The starting design was a nanobody modelled against a DUF6894 domain-containing protein from Microvirga, which it met mainly through CDR2.

Target sequence: MRCFFHLVNDHEEIVDNTGIEVHDLESAKDQAQLAITELRHEIGADIDNWSGWRLDIVCSQGTLLHSMSLNNTVH

Starting nanobody: QVQLVESGGGLVQPGGSLRLSCAASGFNFDDTALTWVRQAPGKGPEWIAVILSAGIVFRTDSTKGRFTISRDNAKNTLYLQMTSLKPEDTALYYCAKGDDDGGGRAYRGPGTQVTVSS

In silico complex, binder last:
């Protein structure tokens, strides 16, 4: 299935127009965690404001499947 | 040993198109997120777009969707396709990768100059 990964907070949304093919929702969650880790490495210690940012996993039909915060470890 | 070498810059008229390339070596390109950054004269660096190892793309809204980041893992090359270029896009364009140990922006190339002028 194809999933899209949007970066969102209360004020703005950075839309993923590409998406990736994943086996299932658990695989999509694994990719979302990897994406958060890579974003932290690319953005570095920009501590100005990752508070309130999340990564939303959305299916091709637009349904929100899962949401993960950038500020902490997903449990 | 990490090398990032940008190319494809130049002088272009407003409304024109340009494709920048970033040739990479000395690291595992396939497993690395890569970024385009630009710096205009007298301004700080401006993040443009990132492409993650899985192919997920995030880009700044300031370019209004005119710039597209992509990667070719077989060629170890990162691209930035620029369209509808405007004078305010005049800048030195760099590709960058973060530190493998999570230290932030650790490596960047020397940049390629893009000048948009009549």
């Amino acid at each position: 299935m194809r999933c899209f990964f949007h970066l969102v907070n209360d004020h703005e949304e950075i839309v993923d127009n590409t998406g990736i093919e994943v086996h299932d929702l658990e695989s999509a969650k694994d990719q979302a965690q990897l994406a958060i880790t890579e974003l932290r490495h690319e953005i570095g210690a920009d501590i100005d404001n990752w508070s309130g940012w999340r990564l939303d996993i959305v299916c091709s039909q637009g349904t929100l499947l899962h949401s993960m915060s950038l500020n902490n470890t997903v449990h | 040993q990490v090398q990032l070498v940008e190319s494809g810059g130049g002088l272009v008229q407003p409304g024109g198109s340009l494709r920048l390339s970033c040739a990479a070596s000395g690291f595992n390109f396939d497993d690395t997120a890569l970024t385009w950054v630009r710096q205009a004269p007298g301004k700080g660096p401006e993040w443009i777009a990132v492409i993650l190892s899985a192919g997920i793309v995030f880009r700044t809204d300031s370019t209004k969707g005119r710039f597209t980041i992509s990667r070719d893992n077989a060629k170890n090359t990162l691209y930035l396709q620029m369209t509808s270029l405007k004078p305010e896009d005049t800048a030195l364009y760099y590709c960058a990768k973060g530190d493998d140990d999570g230290g932030g922006r650790a490596y960047r190339g020397p940049g390629t100059q893009v000048t948009v002028s009549s």

Residues are numbered sequentially along each chain, not by an antibody scheme. Binder L52 lay against A35, E38 and L39 of a target helix, and binder S53 hydrogen-bonded to E38. Further along that helix, binder A33, T35, V50 and G98 surrounded target E42. Binder I56 rested on target F5 and I20, and binder F58 on target L7, I14, L39 and L55. All structures were computed, and every effect on binding described here came from a calculated interface score rather than an experiment.

## Design 1: I56V

The CDR2 change I56V left predicted binding about the same. Valine, one carbon smaller, still lay on target F5 but exchanged I20 for D16, suggesting some latitude in side-chain size. Isoleucine was retained.

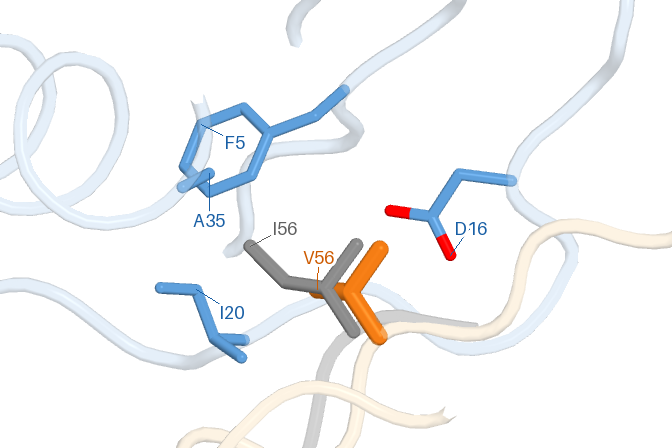
I56V beside target F5, D16 and I20, with the old side chain gray, the new one orange and target residues blue. The close-ups each come from a single predicted structure, whose polar contacts are dashed; the discussion ignores those that don't recur across predictions.

## Design 2: A33H

A33H, in CDR1, scored about level with the start and was not kept. Histidine preserved alanine's packing on target E38 and E42 and added a hydrogen bond to E42. Binder W47 and R105 also reached target D46, yet these additions brought no clear advantage.

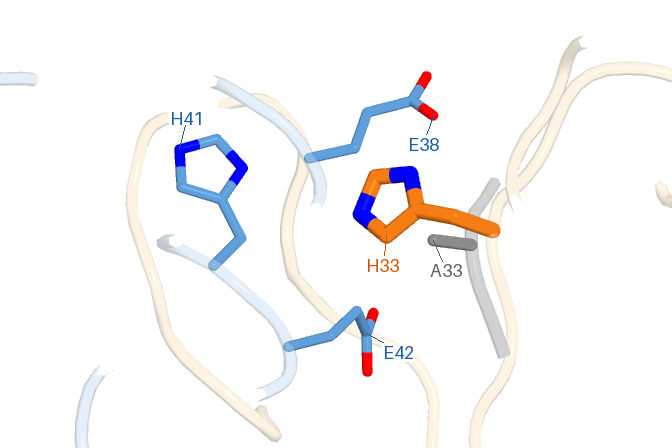
A33H with target E38, H41 and E42.

## Design 3: L52R and F58V

Together, the CDR2 changes L52R and F58V were predicted to bind far more weakly and were discarded. The nanobody could no longer be placed reliably. Arginine put a charge where leucine had met target A35, E38 and L39, while valine offered less bulk to the hydrophobic patch under the phenylalanine. Either could have been responsible.

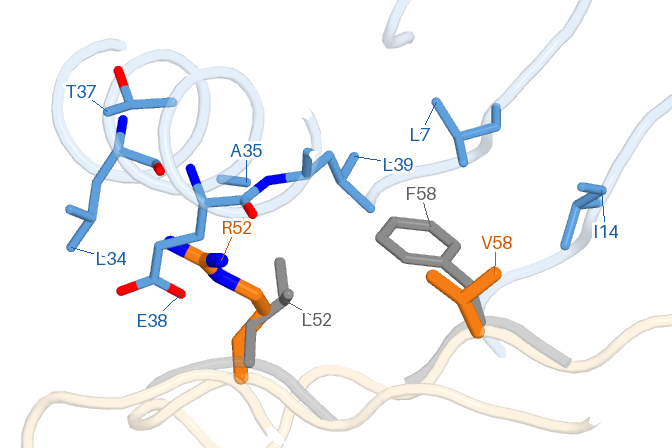
L52R and F58V laid onto the earlier pose, with target L7, I14, A35, E38 and L39.

## Design 4: V57T

With V57T in CDR2, the design was superior by the score and became the best design so far. Valine had only grazed the target loop at V15, D16 and T18, whereas the similarly shaped threonine hydrogen-bonded to T18. Binder W47 and I56 gained packing on target D46 and D16, respectively, and binder R105 formed a salt bridge with D46. A polar side chain plausibly suited this largely polar loop better.

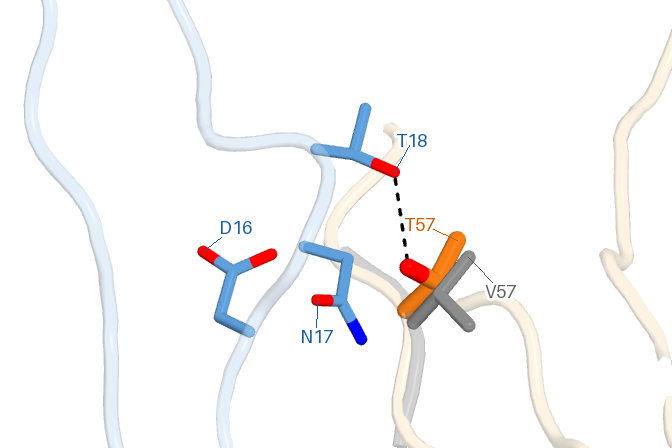
V57T beside target D16, N17 and T18.

## Design 5: L52D and G102Y

Pairing L52D in CDR2 with G102Y in CDR3 was expected to hurt binding greatly, and neither was kept. No dependable pose emerged. Aspartate would have brought a negative charge near target E38 and removed nonpolar packing on the helix. That was a plausible cause, although tyrosine also added bulk where glycine had skimmed target H41.

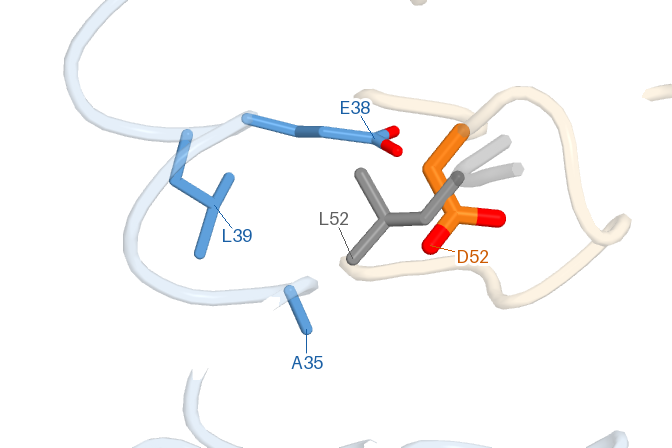
L52D with target A35, E38 and L39.

## Design 6: T35Y and T57A

T35Y in CDR1, combined with T57A, was inferior by the score and was dropped. Tyrosine traded the hydrogen bond to target E42 for one to D46 and packing on I43, while alanine gave up the bond to target T18. Binder V50 also lost E42, and binder W47 moved from target D46 to I14. The effects of the two changes could not be separated.

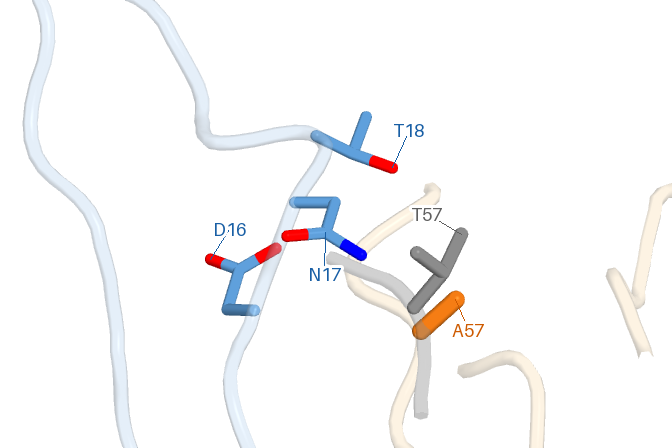
T57A beside target D16, N17 and T18.

## Design 7: G55L

The CDR2 variant G55L was predicted to bind more weakly, so glycine stayed. Glycine had lightly touched target T18 and I20, and leucine merely brushed T18. The hydrogen bonds from binder T35 to target E42 and binder T57 to target T18 disappeared, and binder D61 approached the like-charged target E12. The binder loop may have depended on glycine's small size or backbone freedom.

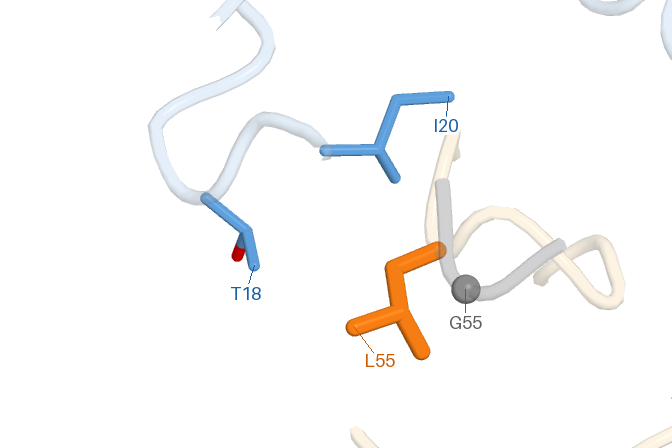
G55L with target T18 and I20.

## Design 8: A33P and T57H

A33P and T57H together made little difference to the score and were not adopted. Proline packed against target E38 and E42 as alanine had, while histidine lost the hydrogen bond to target T18. Unless proline compensated, that bond was dispensable.

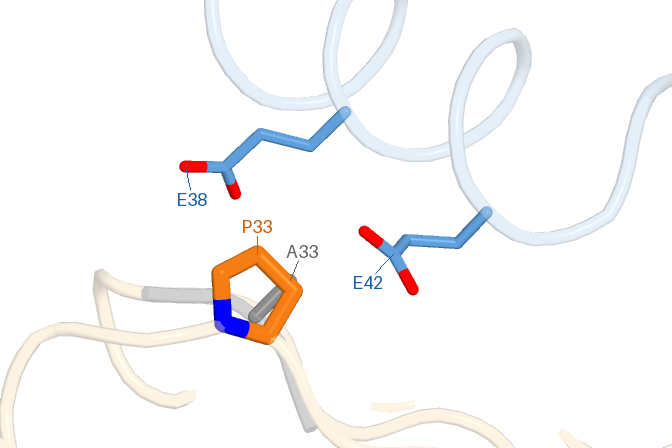
A33P against target E38 and E42.

## Design 9: S53R

S53R, in CDR2, was expected neither to help nor to hurt, and serine remained. Arginine kept the backbone hydrogen bond to target E38 and replaced serine's side-chain bond with packing and a salt bridge. The pose shifted, bringing binder F58 onto target I43 and W53 but taking binder T35 and V50 off target E42. Gains and losses may have cancelled.

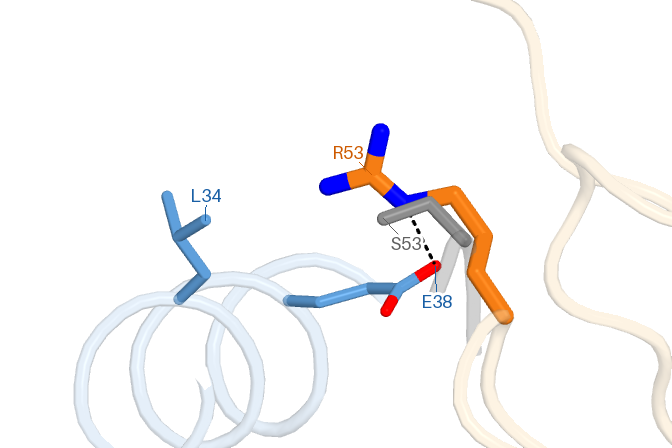
S53R with target L34 and E38.

## Design 10: T57K

T57K scored much like the best design so far, which kept its threonine. Lysine made only glancing contact with target D16 and T18, without the hydrogen bond. Threonine's advantage over valine may therefore have reflected polarity more than that particular bond.

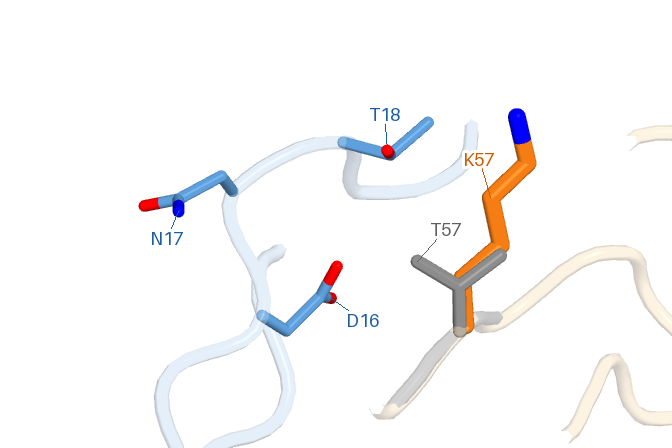
T57K near target D16, N17 and T18.

## Design 11: I56L and D99T

Predicted binding hardly moved with I56L and the CDR3 change D99T, and both were set aside. Leucine still covered target F5 and I20, touching G19 instead of D16. Threonine lost the backbone hydrogen bond that aspartate had made to target H41. Position 56 again appeared to accept another aliphatic residue.

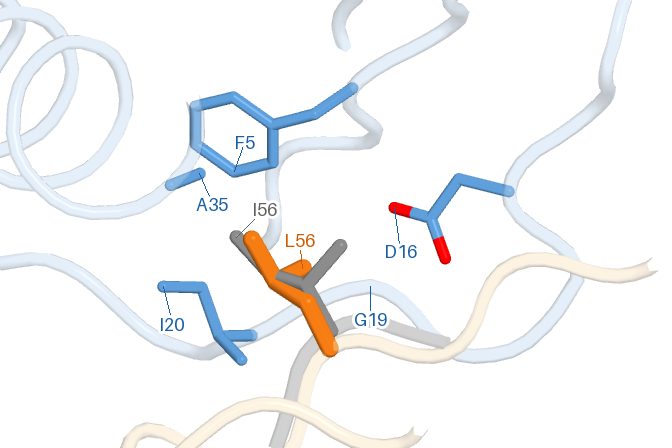
I56L among target F5, D16, G19 and I20.

## Design 12: A54I

The CDR2 change A54I gave a comparable score and was not carried forward. Isoleucine packed against target I20 and Q31, which alanine had scarcely reached. However, binder V50, L52 and I56 lost packing on target E42, E38 and I20, respectively, so the extra bulk seemed only to redistribute contact.

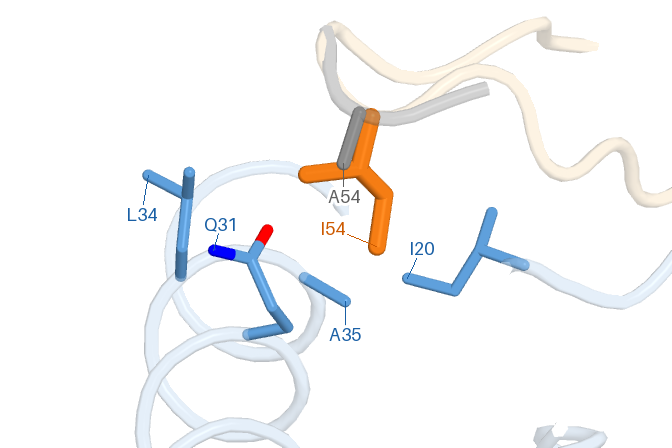
A54I with target I20, Q31, L34 and A35.

## Design 13: R59L

With R59L in CDR2, expected binding was essentially unchanged, and arginine stayed. It had sat at the margin of target I14 and N17, and leucine only grazed I14. Binder T35 and V50 lost their contacts with target E42 at no evident cost.

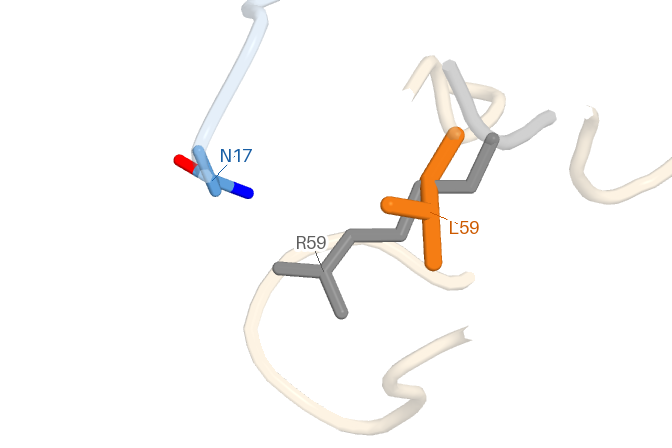
R59L near target N17.

## Design 14: I56W

I56W was expected to hurt binding and was rejected. Tryptophan kept isoleucine's contacts with target F5, D16 and I20 and added Q31, while binder T35 lost its bond to target E42. That loss had been tolerated elsewhere, so the contacts did not explain the result well. Since valine and leucine were accepted, the large ring may have fitted poorly.

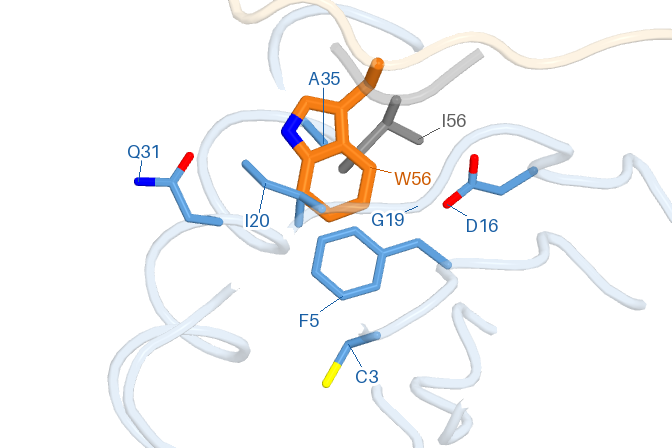
I56W among target F5, D16, I20 and Q31.

## Design 15: F58Y

The F58Y variant was predicted to bind more tightly and became the best design so far. The ring kept its packing on target F5, L7, I14 and L39, extended it to V15 and D16, and gained a hydrogen bond to the F5 backbone. Nearby, binder T57 formed a backbone-to-backbone bond with target N17, against which binder R59 now packed. Tyrosine's hydroxyl apparently supplied a polar anchor without sacrificing the hydrophobic fit.

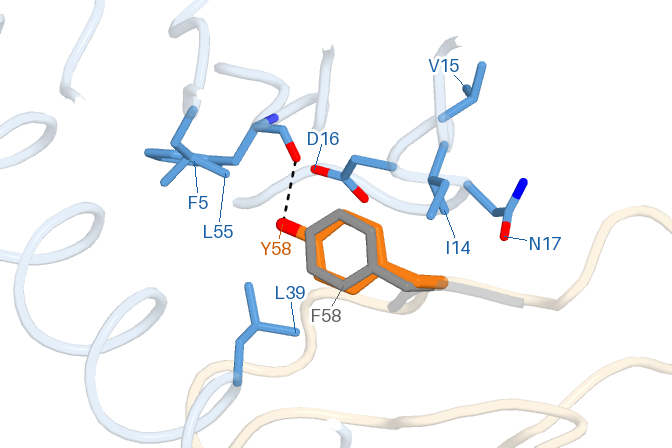
F58Y with target F5, I14, V15, D16 and L39.

## Design 16: G98S

Adding G98S in CDR3 gave a design superior by the score, and the change was kept. Serine preserved glycine's backbone hydrogen bond to target E42 and added one from its side chain, although binder W47 lost contact with target I14. A small hydroxyl donor probably suited the glutamate's carboxylate without crowding it.

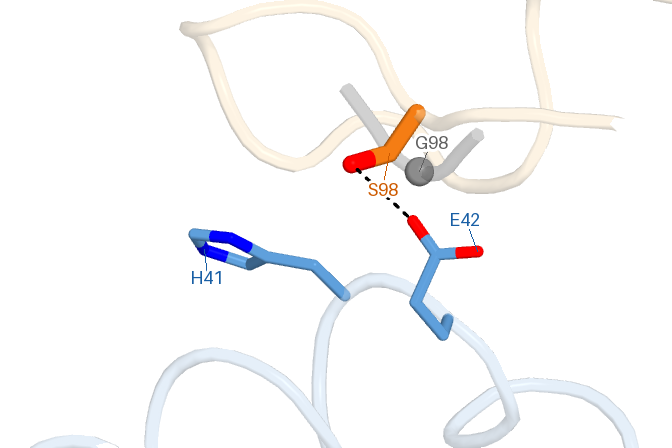
G98S beside target H41 and E42.

## Design 17: D30S and G103V

D30S in CDR1 and G103V in CDR3 were together expected to help, and both were retained. Neither position touched the target consistently, before or after. Binder W47 regained target I14, while binder Y58 lost target L7, which did not explain the gain. Less negative charge against an acidic target, or a stiffer CDR3, might have contributed, but neither change was tested alone.

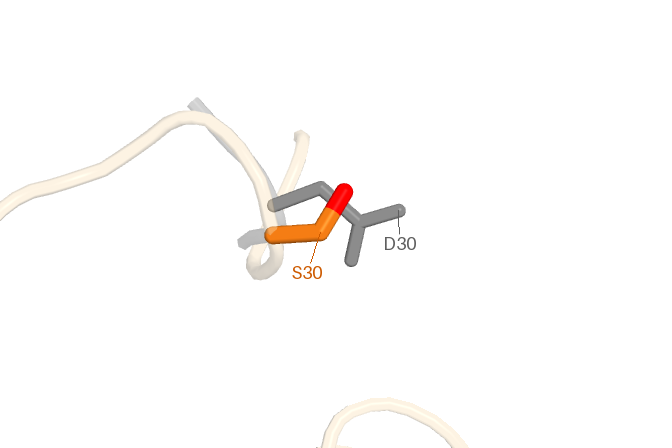
D30S, with no target residue close enough to be drawn.

## What the predictions favored

Design 17 was the best overall, carrying D30S, V57T, F58Y, G98S and G103V. It was far superior to the start by the score, and its interface was predicted with confidence.

Final nanobody: QVQLVESGGGLVQPGGSLRLSCAASGFNFSDTALTWVRQAPGKGPEWIAVILSAGITYRTDSTKGRFTISRDNAKNTLYLQMTSLKPEDTALYYCAKSDDDGVGRAYRGPGTQVTVSS

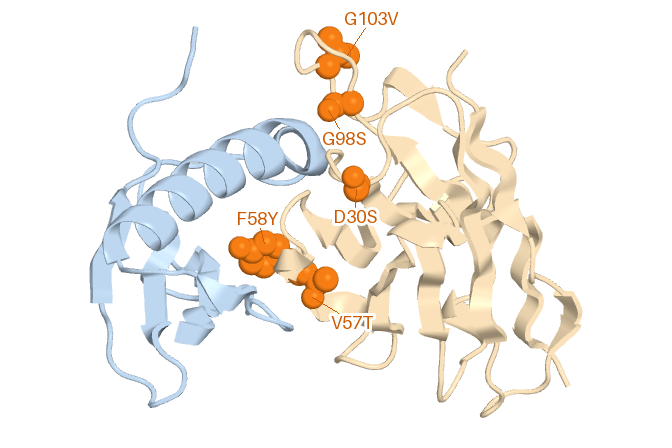
The final complex, with the target pale blue, the binder pale orange and side chains that differ from the start as orange spheres.

The predictions favored a CDR2 that covered the target's hydrophobic surface, with leucine at 52 against the helix, a medium aliphatic residue at 56 over target F5, and tyrosine at 58 to combine packing with a bond to the target backbone. Around this core they favored polar partners: threonine at 57 beside target N17 and T18, with lysine also tolerated, and serine at 98 for target E42. Binder S53 and R105 complemented target E38 and D46.

The changes to avoid were tryptophan at 56, leucine in place of glycine at 55, and the T35Y and T57A pair. The largest predicted losses came from the designs with a charge at 52, although each carried a second change. Larger side chains at 33, 53 and 54 made new contacts without predicted benefit, suggesting that this target rewarded a close chemical fit more than added bulk.